Client: The target is ThiS, a thiamine biosynthesis protein from Chloroflexota. Its sequence is: MQIQVVLHAVLREKLPPQARGRAVLTLPEGAALRDVLAQLNLDRHVTCAVNGRVQRDLSTPLRDGDEVHCFRAAGGGCLSL

My starting design is a 75-residue minibinder: NNMSPAEREYVEMLAKDAKTILKILKNAPLEPIEGMLRYVESLIRKYRFNPGRRRVLEWMKRRLEKLIEEKKRQQ

The two are predicted to dock like this:
Amino acid sequence: MQIQVVLHAVLREKLPPQARGRAVLTLPEGAALRDVLAQLNLDRHVTCAVNGRVQRDLSTPLRDGDEVHCFRAAGGGCLSL
Amino acid sequence: NNMSPAEREYVEMLAKDAKTILKILKNAPLEPIEGMLRYVESLIRKYRFNPGRRRVLEWMKRRLEKLIEEKKRQQ
């Protein structure tokens, strides 16, 4: 499945400059939000939103064509299970 | 005031990011909104000598403060 990812502000540094903070990830079926963070080498203290809604559970399942936004915030972001 | 073209582009991108993040946070619980405010406050301190970036971040801070007040009235 393909996931659209948008990295904001300082997180854009995880991608080449020409990507302008955007990437399309190919992930196995059954992948979860944690798999996006792992592939982009983002730590668990990043805040993520799936299709415009903040998701604190890294086990949140993803679907083909989902849009994931990642940005920093103080006090952590996605909760680990 | 004498921003390079590259710095102007970065400030514009930062403003776009801020607008998108605020749209996402509008419907979020209070905790991530407060966390973003604390982070923005830290960035304002980091960029205290960068008027272009600081202005965007101060605007974002004011929007976050308003959102927090609105959420607290609804609780």

Where does it sit?

Consultant: Its first two helices lie against the target's strands, around H8, H69 and F71, and reach nearby loops. All structures and binding outcomes here are computed predictions, not measurements.

Client: What does I21Y do? The binder's I21, in helix 1, rests on target F71.

Consultant: Predicted binding is sharply reduced, and the variant has no reliable placement. Tyrosine may be too bulky for this spot.

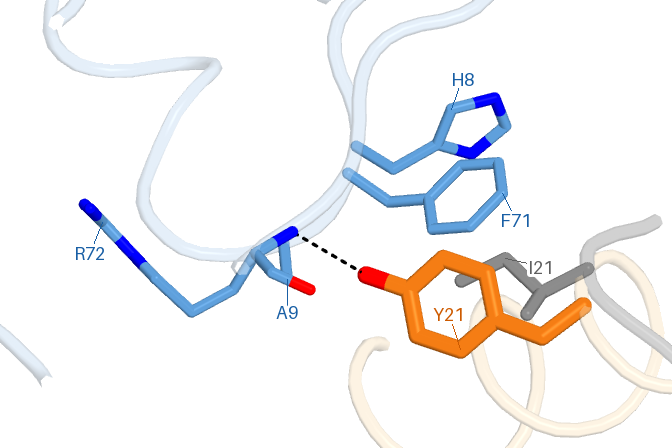
I21Y near target H8, A9, F71 and R72, with the old side chain gray, the new one orange and target residues blue. Each close-up shows one of several predicted models, with close polar atoms joined by dashes; the discussion ignores those that don't recur across predictions.

Client: And I24T with E31T? I24 touches target A49, H69 and F71, while E31 in helix 2 forms a salt bridge with target R56.

Consultant: That is a large predicted loss, with no dependable pose. Threonine offers less hydrophobic surface at 24 and no charge at 31, and either could matter.

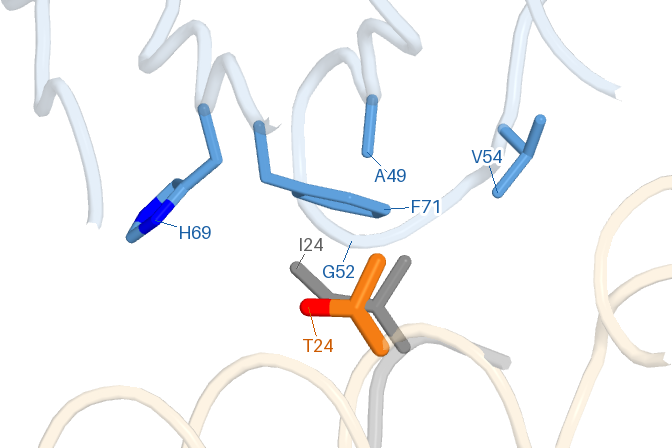
I24T beside target A49, G52, V54, H69 and F71.

Client: What about G35N? The glycine's backbone hydrogen-bonds to that of target A74.

Consultant: It is expected to enhance affinity. Asparagine keeps the bond and also rests against A74, probably adding useful contact. This becomes the parent sequence, on which variants are built and against which they are judged.

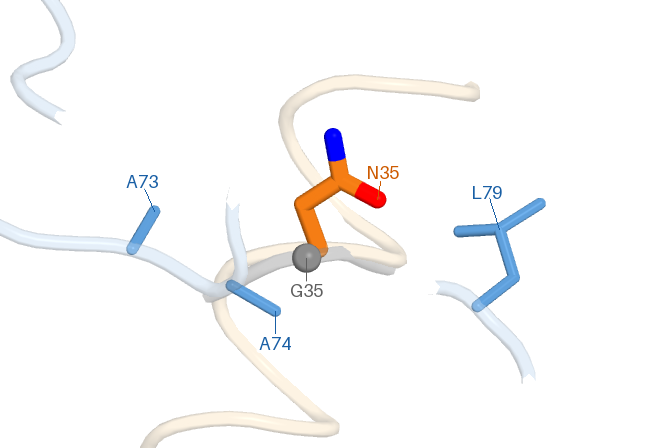
G35N near target A73, A74 and L79.

Client: How about T20L with M36I? T20 touches target H8, and M36 touches target F71 and A73.

Consultant: Predicted binding falls steeply, although L20 adds target H69 and I36 adds target T47. The contacts don't explain the loss.

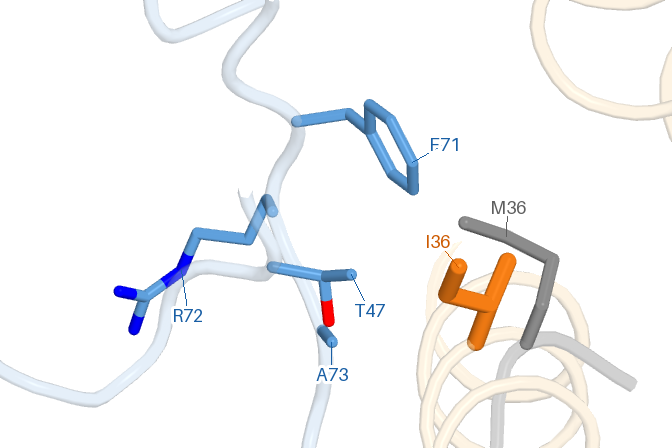
M36I among target T47, F71, R72 and A73.

Client: And L25F with E31D? L25 grazes target V54 and F71, and E31 pairs with target R56.

Consultant: Expected affinity is much lower. F25 presses on both neighbours and D31 keeps the salt bridge, but binder I24 loses F71 and N35 no longer rests on target A74. The larger ring may displace nearby packing, though its effect isn't isolated.

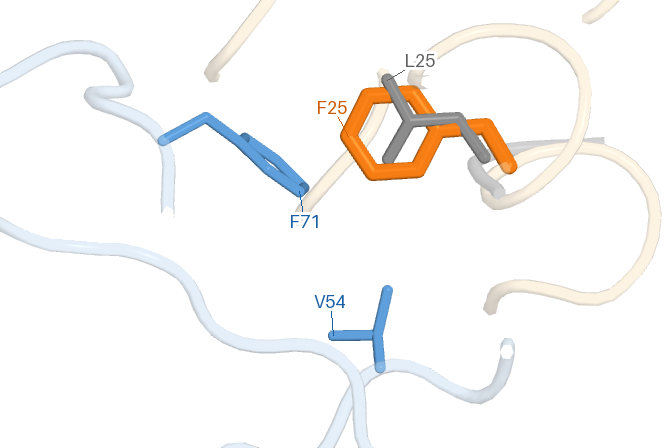
L25F beside target V54 and F71.

Client: What if E31Y replaces that salt-bridging glutamate, together with Y39F? Y39 lies on target R72, A73 and A74.

Consultant: Predicted binding is reduced. Y31 touches and hydrogen-bonds to target R56, F39 keeps the same partners, and I24 gains target G52. The missing charge at 31 or hydroxyl at 39 could be responsible.

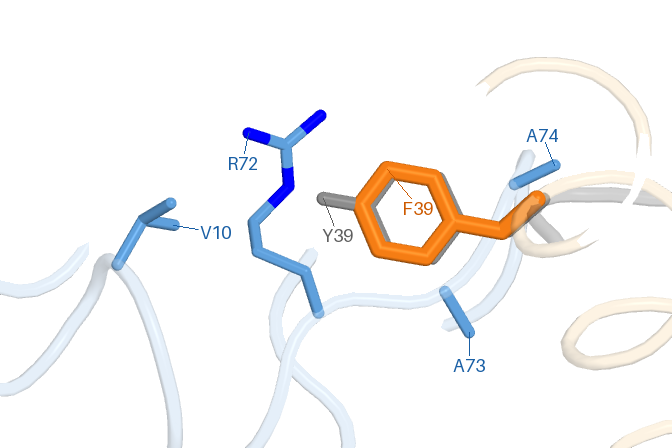
Y39F near target V10, R72, A73 and A74.

Client: Suppose that tyrosine gets Y39W instead, alongside R38L? R38 only brushes target A74.

Consultant: The pair brings a large predicted loss. L38 settles on A74 and W39 retains the tyrosine's partners, so the contacts offer no clear cause.

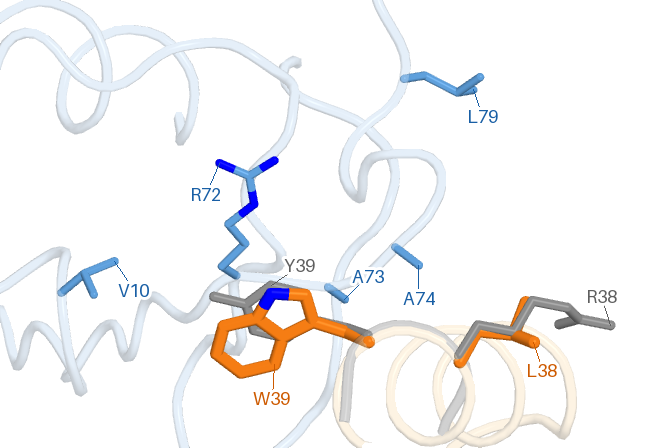
Y39W and R38L with target V10, R72, A73, A74 and L79.

Client: What about D17K? D17 touches and hydrogen-bonds to target H8, bonds to the backbone of A9, and forms a salt bridge with R12.

Consultant: It is expected to reduce affinity greatly, and no trustworthy pose emerges. A long, positive side chain is probably unwelcome beside target R12.

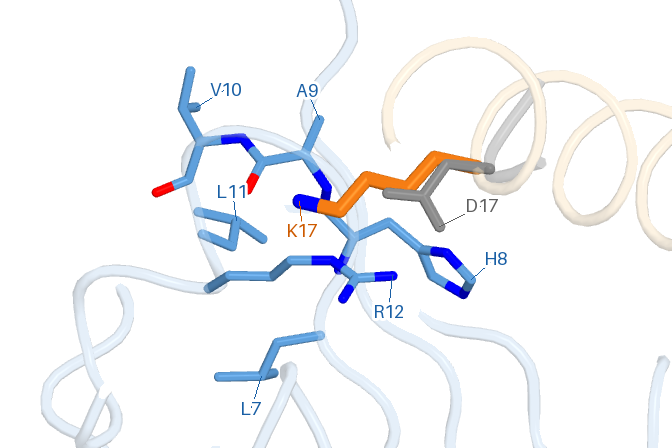
D17K laid onto the parent's pose, near target L7, H8, A9, V10, L11 and R12.

Client: And I21A with L25F? In this parent, I21 contacts target H8 and F71, while L25 skims target V54 and F71.

Consultant: Predicted binding is far weaker. A21 keeps only F71, and F25 meets target T47, V54 and F71. Binder N35 and M36 lose their packing on target A74 and A73, respectively. Shifting bulk along helix 1 may unsettle helix 2.

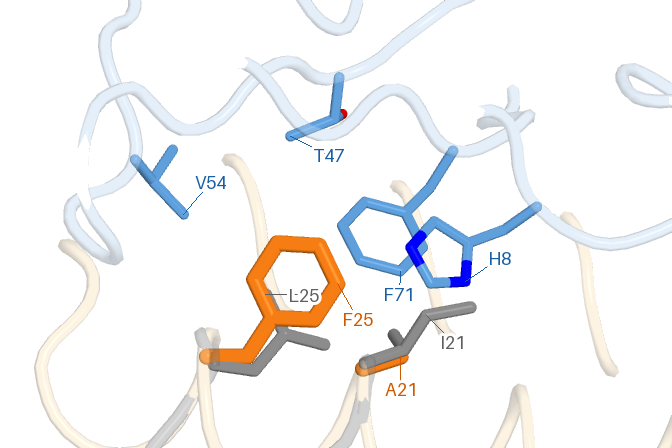
L25F and I21A near target H8, T47, V54 and F71.

Client: How do M13W and T20S fare? M13 leans on target R12, and T20 on target H8.

Consultant: They give a large predicted loss. W13 touches target A9 and R12, while S20 only grazes H8 and H69. Binder D17 loses its salt bridge and M36 loses target A73, suggesting a disturbance beyond the changed positions.

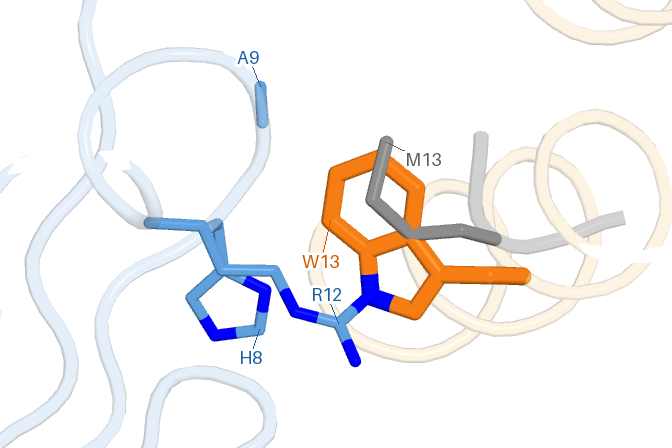
M13W beside target H8, A9 and R12.

Client: What about I24S with R38Y? I24 covers target A49, H69 and F71, and R38 just reaches target A74.

Consultant: Expected affinity drops sharply, with no reliable placement. As with threonine, a small polar residue probably covers this patch poorly, though both variants carry a second change.

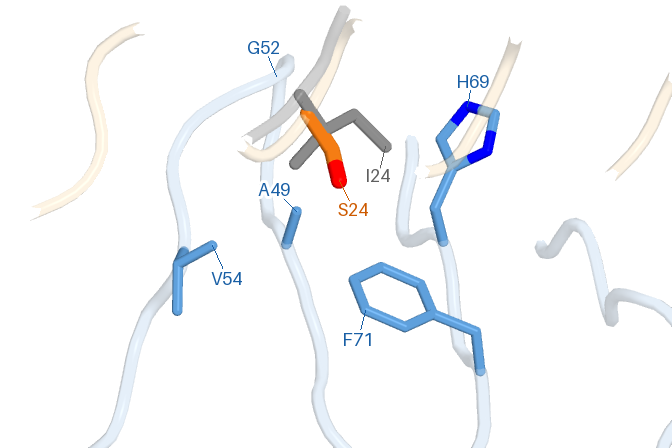
I24S laid onto the parent's pose, near target A49, G52, V54, H69 and F71.

Client: And T20H with P32I? T20 sits on target H8, while P32 in helix 2 hardly meets target V54.

Consultant: Predicted binding is reduced. H20 contacts target H8 and H69, and I32 contacts target V54 and R56. Histidine might fit poorly between two others, but the contacts don't settle the cause.

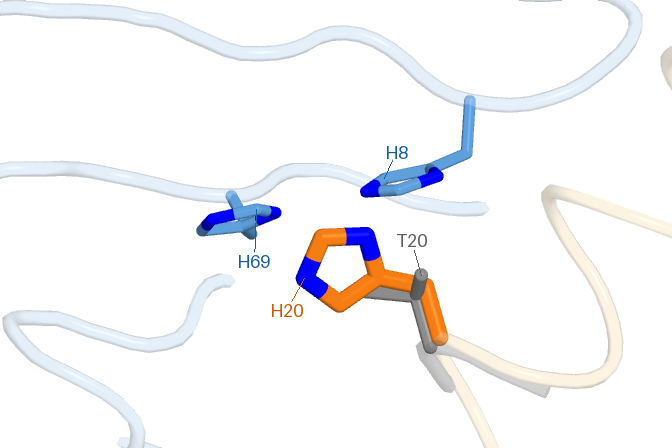
T20H beside target H8 and H69.

Client: What if that proline gets P32V, with M36Q? M36 rests on target F71 and A73.

Consultant: Predicted binding is improved, and both changes join G35N in the parent sequence. V32 lies against target V54 and R56. Q36 keeps F71 and hydrogen-bonds to the backbone of target R72, although binder N35 loses its bond and packing with A74. The new packing, the new bond or both may outweigh that cost.

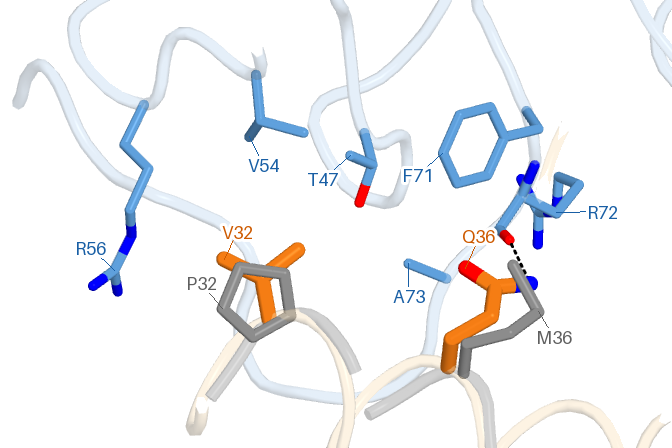
M36Q and P32V among target T47, V54, R56, F71, R72 and A73.

Client: What happens with the reversions V32P and N35G? V32 has those V54 and R56 contacts, and N35 now only brushes target A74.

Consultant: They are expected to reduce affinity. G35 regains the backbone bond, but P32 merely skims target V54, R56 and G76. Since Q36 stays, at least one of V32 and N35 seems to contribute.

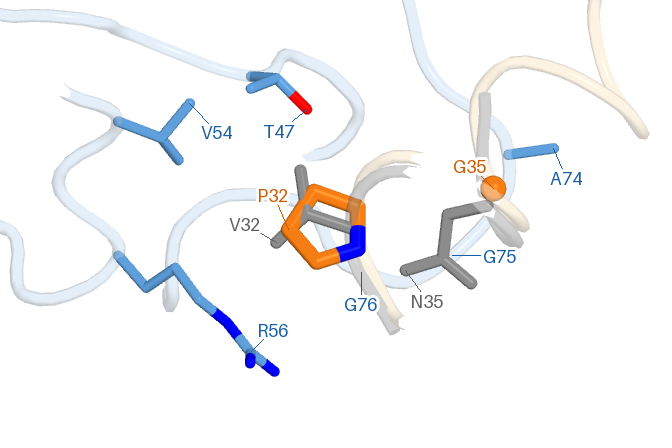
V32P and N35G with target T47, V54, R56, A74, G75 and G76.

Client: And D17A with N27P? D17 has its polar links to target H8, A9 and R12, while N27, in the binder's loop, has no lasting target contact.

Consultant: This is a predicted gain, and both enter the parent sequence. A17 still touches H8 but gives up the hydrogen bonds and salt bridge, binder I21 loses H8, and P27 makes no persistent contact. The contacts don't account for the gain. Alanine may favor the helix and avoid burying a charge, or proline may stiffen the loop.

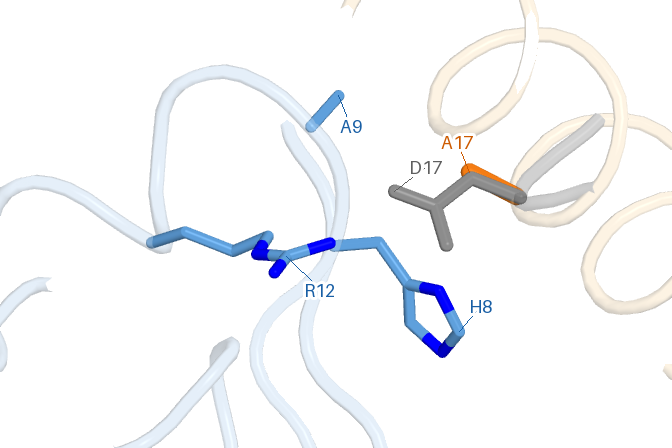
D17A beside target H8, A9 and R12.

Client: How about P27N at that loop position, with Q36I? Q36 touches target F71 and bonds to the R72 backbone.

Consultant: Predicted binding declines. I36 touches target F71 and A73, but its side chain cannot hydrogen-bond. Binder I21 gains target H8, I24 gains G52, and N35 recovers its backbone bond to A74. Losing the glutamine's bond or the proline's rigidity may outweigh these additions.

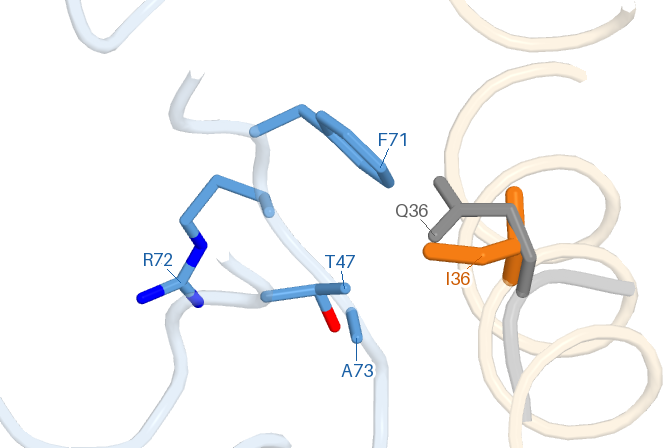
Q36I among target T47, F71, R72 and A73.

Client: What does E9T do? E9 forms a salt bridge with target R20.

Consultant: Predicted binding is essentially unchanged, and the parent keeps E9. T9 has no regular target partner, so the bridge appears dispensable.

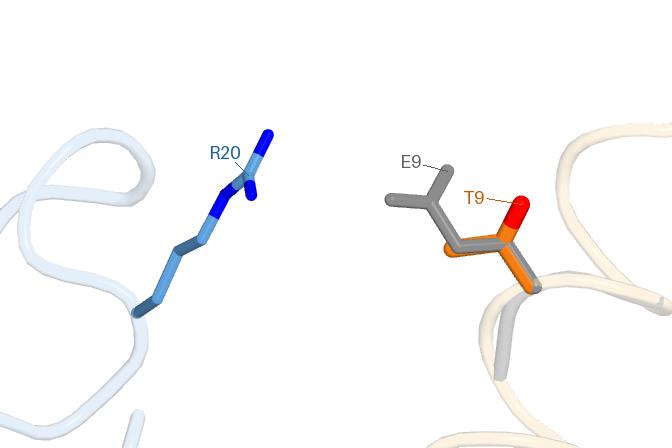
E9T near target R20.

Client: And I21M with A28V? I21 rests on target F71, and the binder's loop residue A28 on target V54.

Consultant: The predicted loss is large, and the binder sits differently. M21 touches target F71, L79 and L81, while V28 makes no lasting contact. Either new shape may be incompatible with the earlier fit.

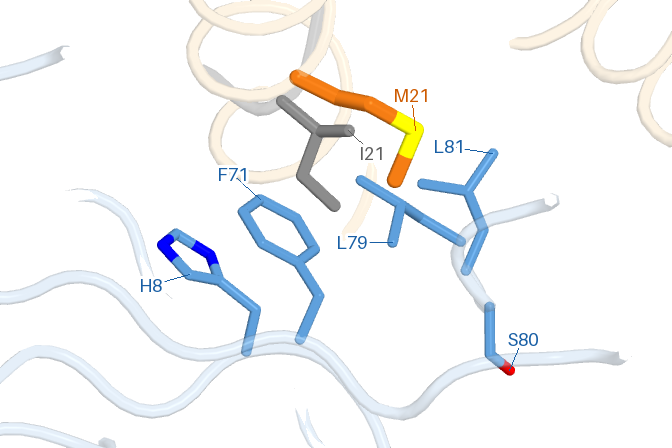
I21M near target H8, F71, L79, S80 and L81.

Client: What about N35S, where asparagine only grazes target A74?

Consultant: Expected affinity stays about level, so N35 remains. Serine hydrogen-bonds to the A74 backbone, perhaps merely replacing a bond to water.

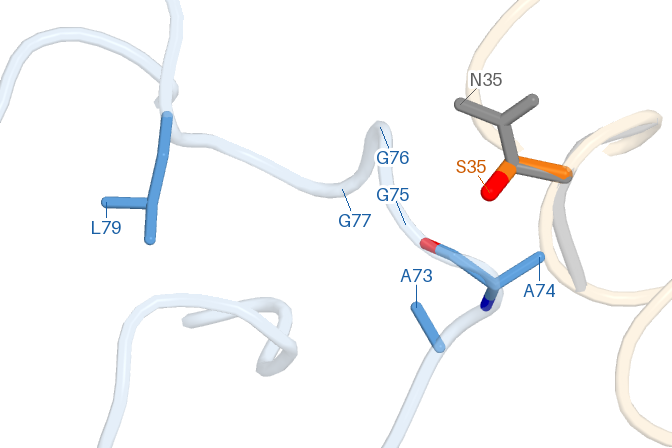
N35S beside target A73, A74, G75, G76, G77 and L79.

Client: Which design is best overall?

Consultant: The one carrying D17A, N27P, P32V, G35N and M36Q, whose predicted binding is greatly improved over the start: NNMSPAEREYVEMLAKAAKTILKILKPAPLEVIENQLRYVESLIRKYRFNPGRRRVLEWMKRRLEKLIEEKKRQQ

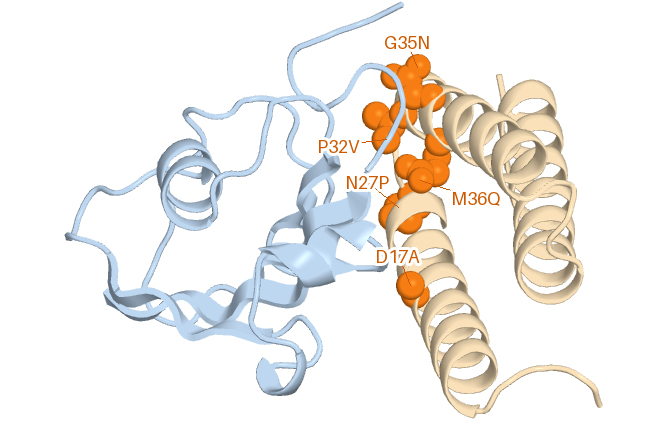
The final complex, with the target pale blue, the binder pale orange and side chains that differ from the start as orange spheres.

Client: So what does this target want from a binder?

Consultant: The predictions favor an aliphatic centre, with binder I21, I24 and L25 around target F71 and I24 also covering A49 and H69. Beside it, they favor small A17 and T20 against target H8, M13 against A9 and R12, and A28 against V54, with proline at loop position 27. In helix 2, they favor E31 pairing with target R56, V32 on V54 and R56, Q36 bonding to the R72 backbone, and Y39 along R72 to A74. Position 35 accepts asparagine or serine, and position 9 can do without its charge.

They argue against lysine at 17 and tyrosine at 21. Small polar residues at 24, phenylalanine at 25, isoleucine at 36 and tryptophan at 13 or 39 also look unfavorable, though these, like most of the preferences, rest on paired changes.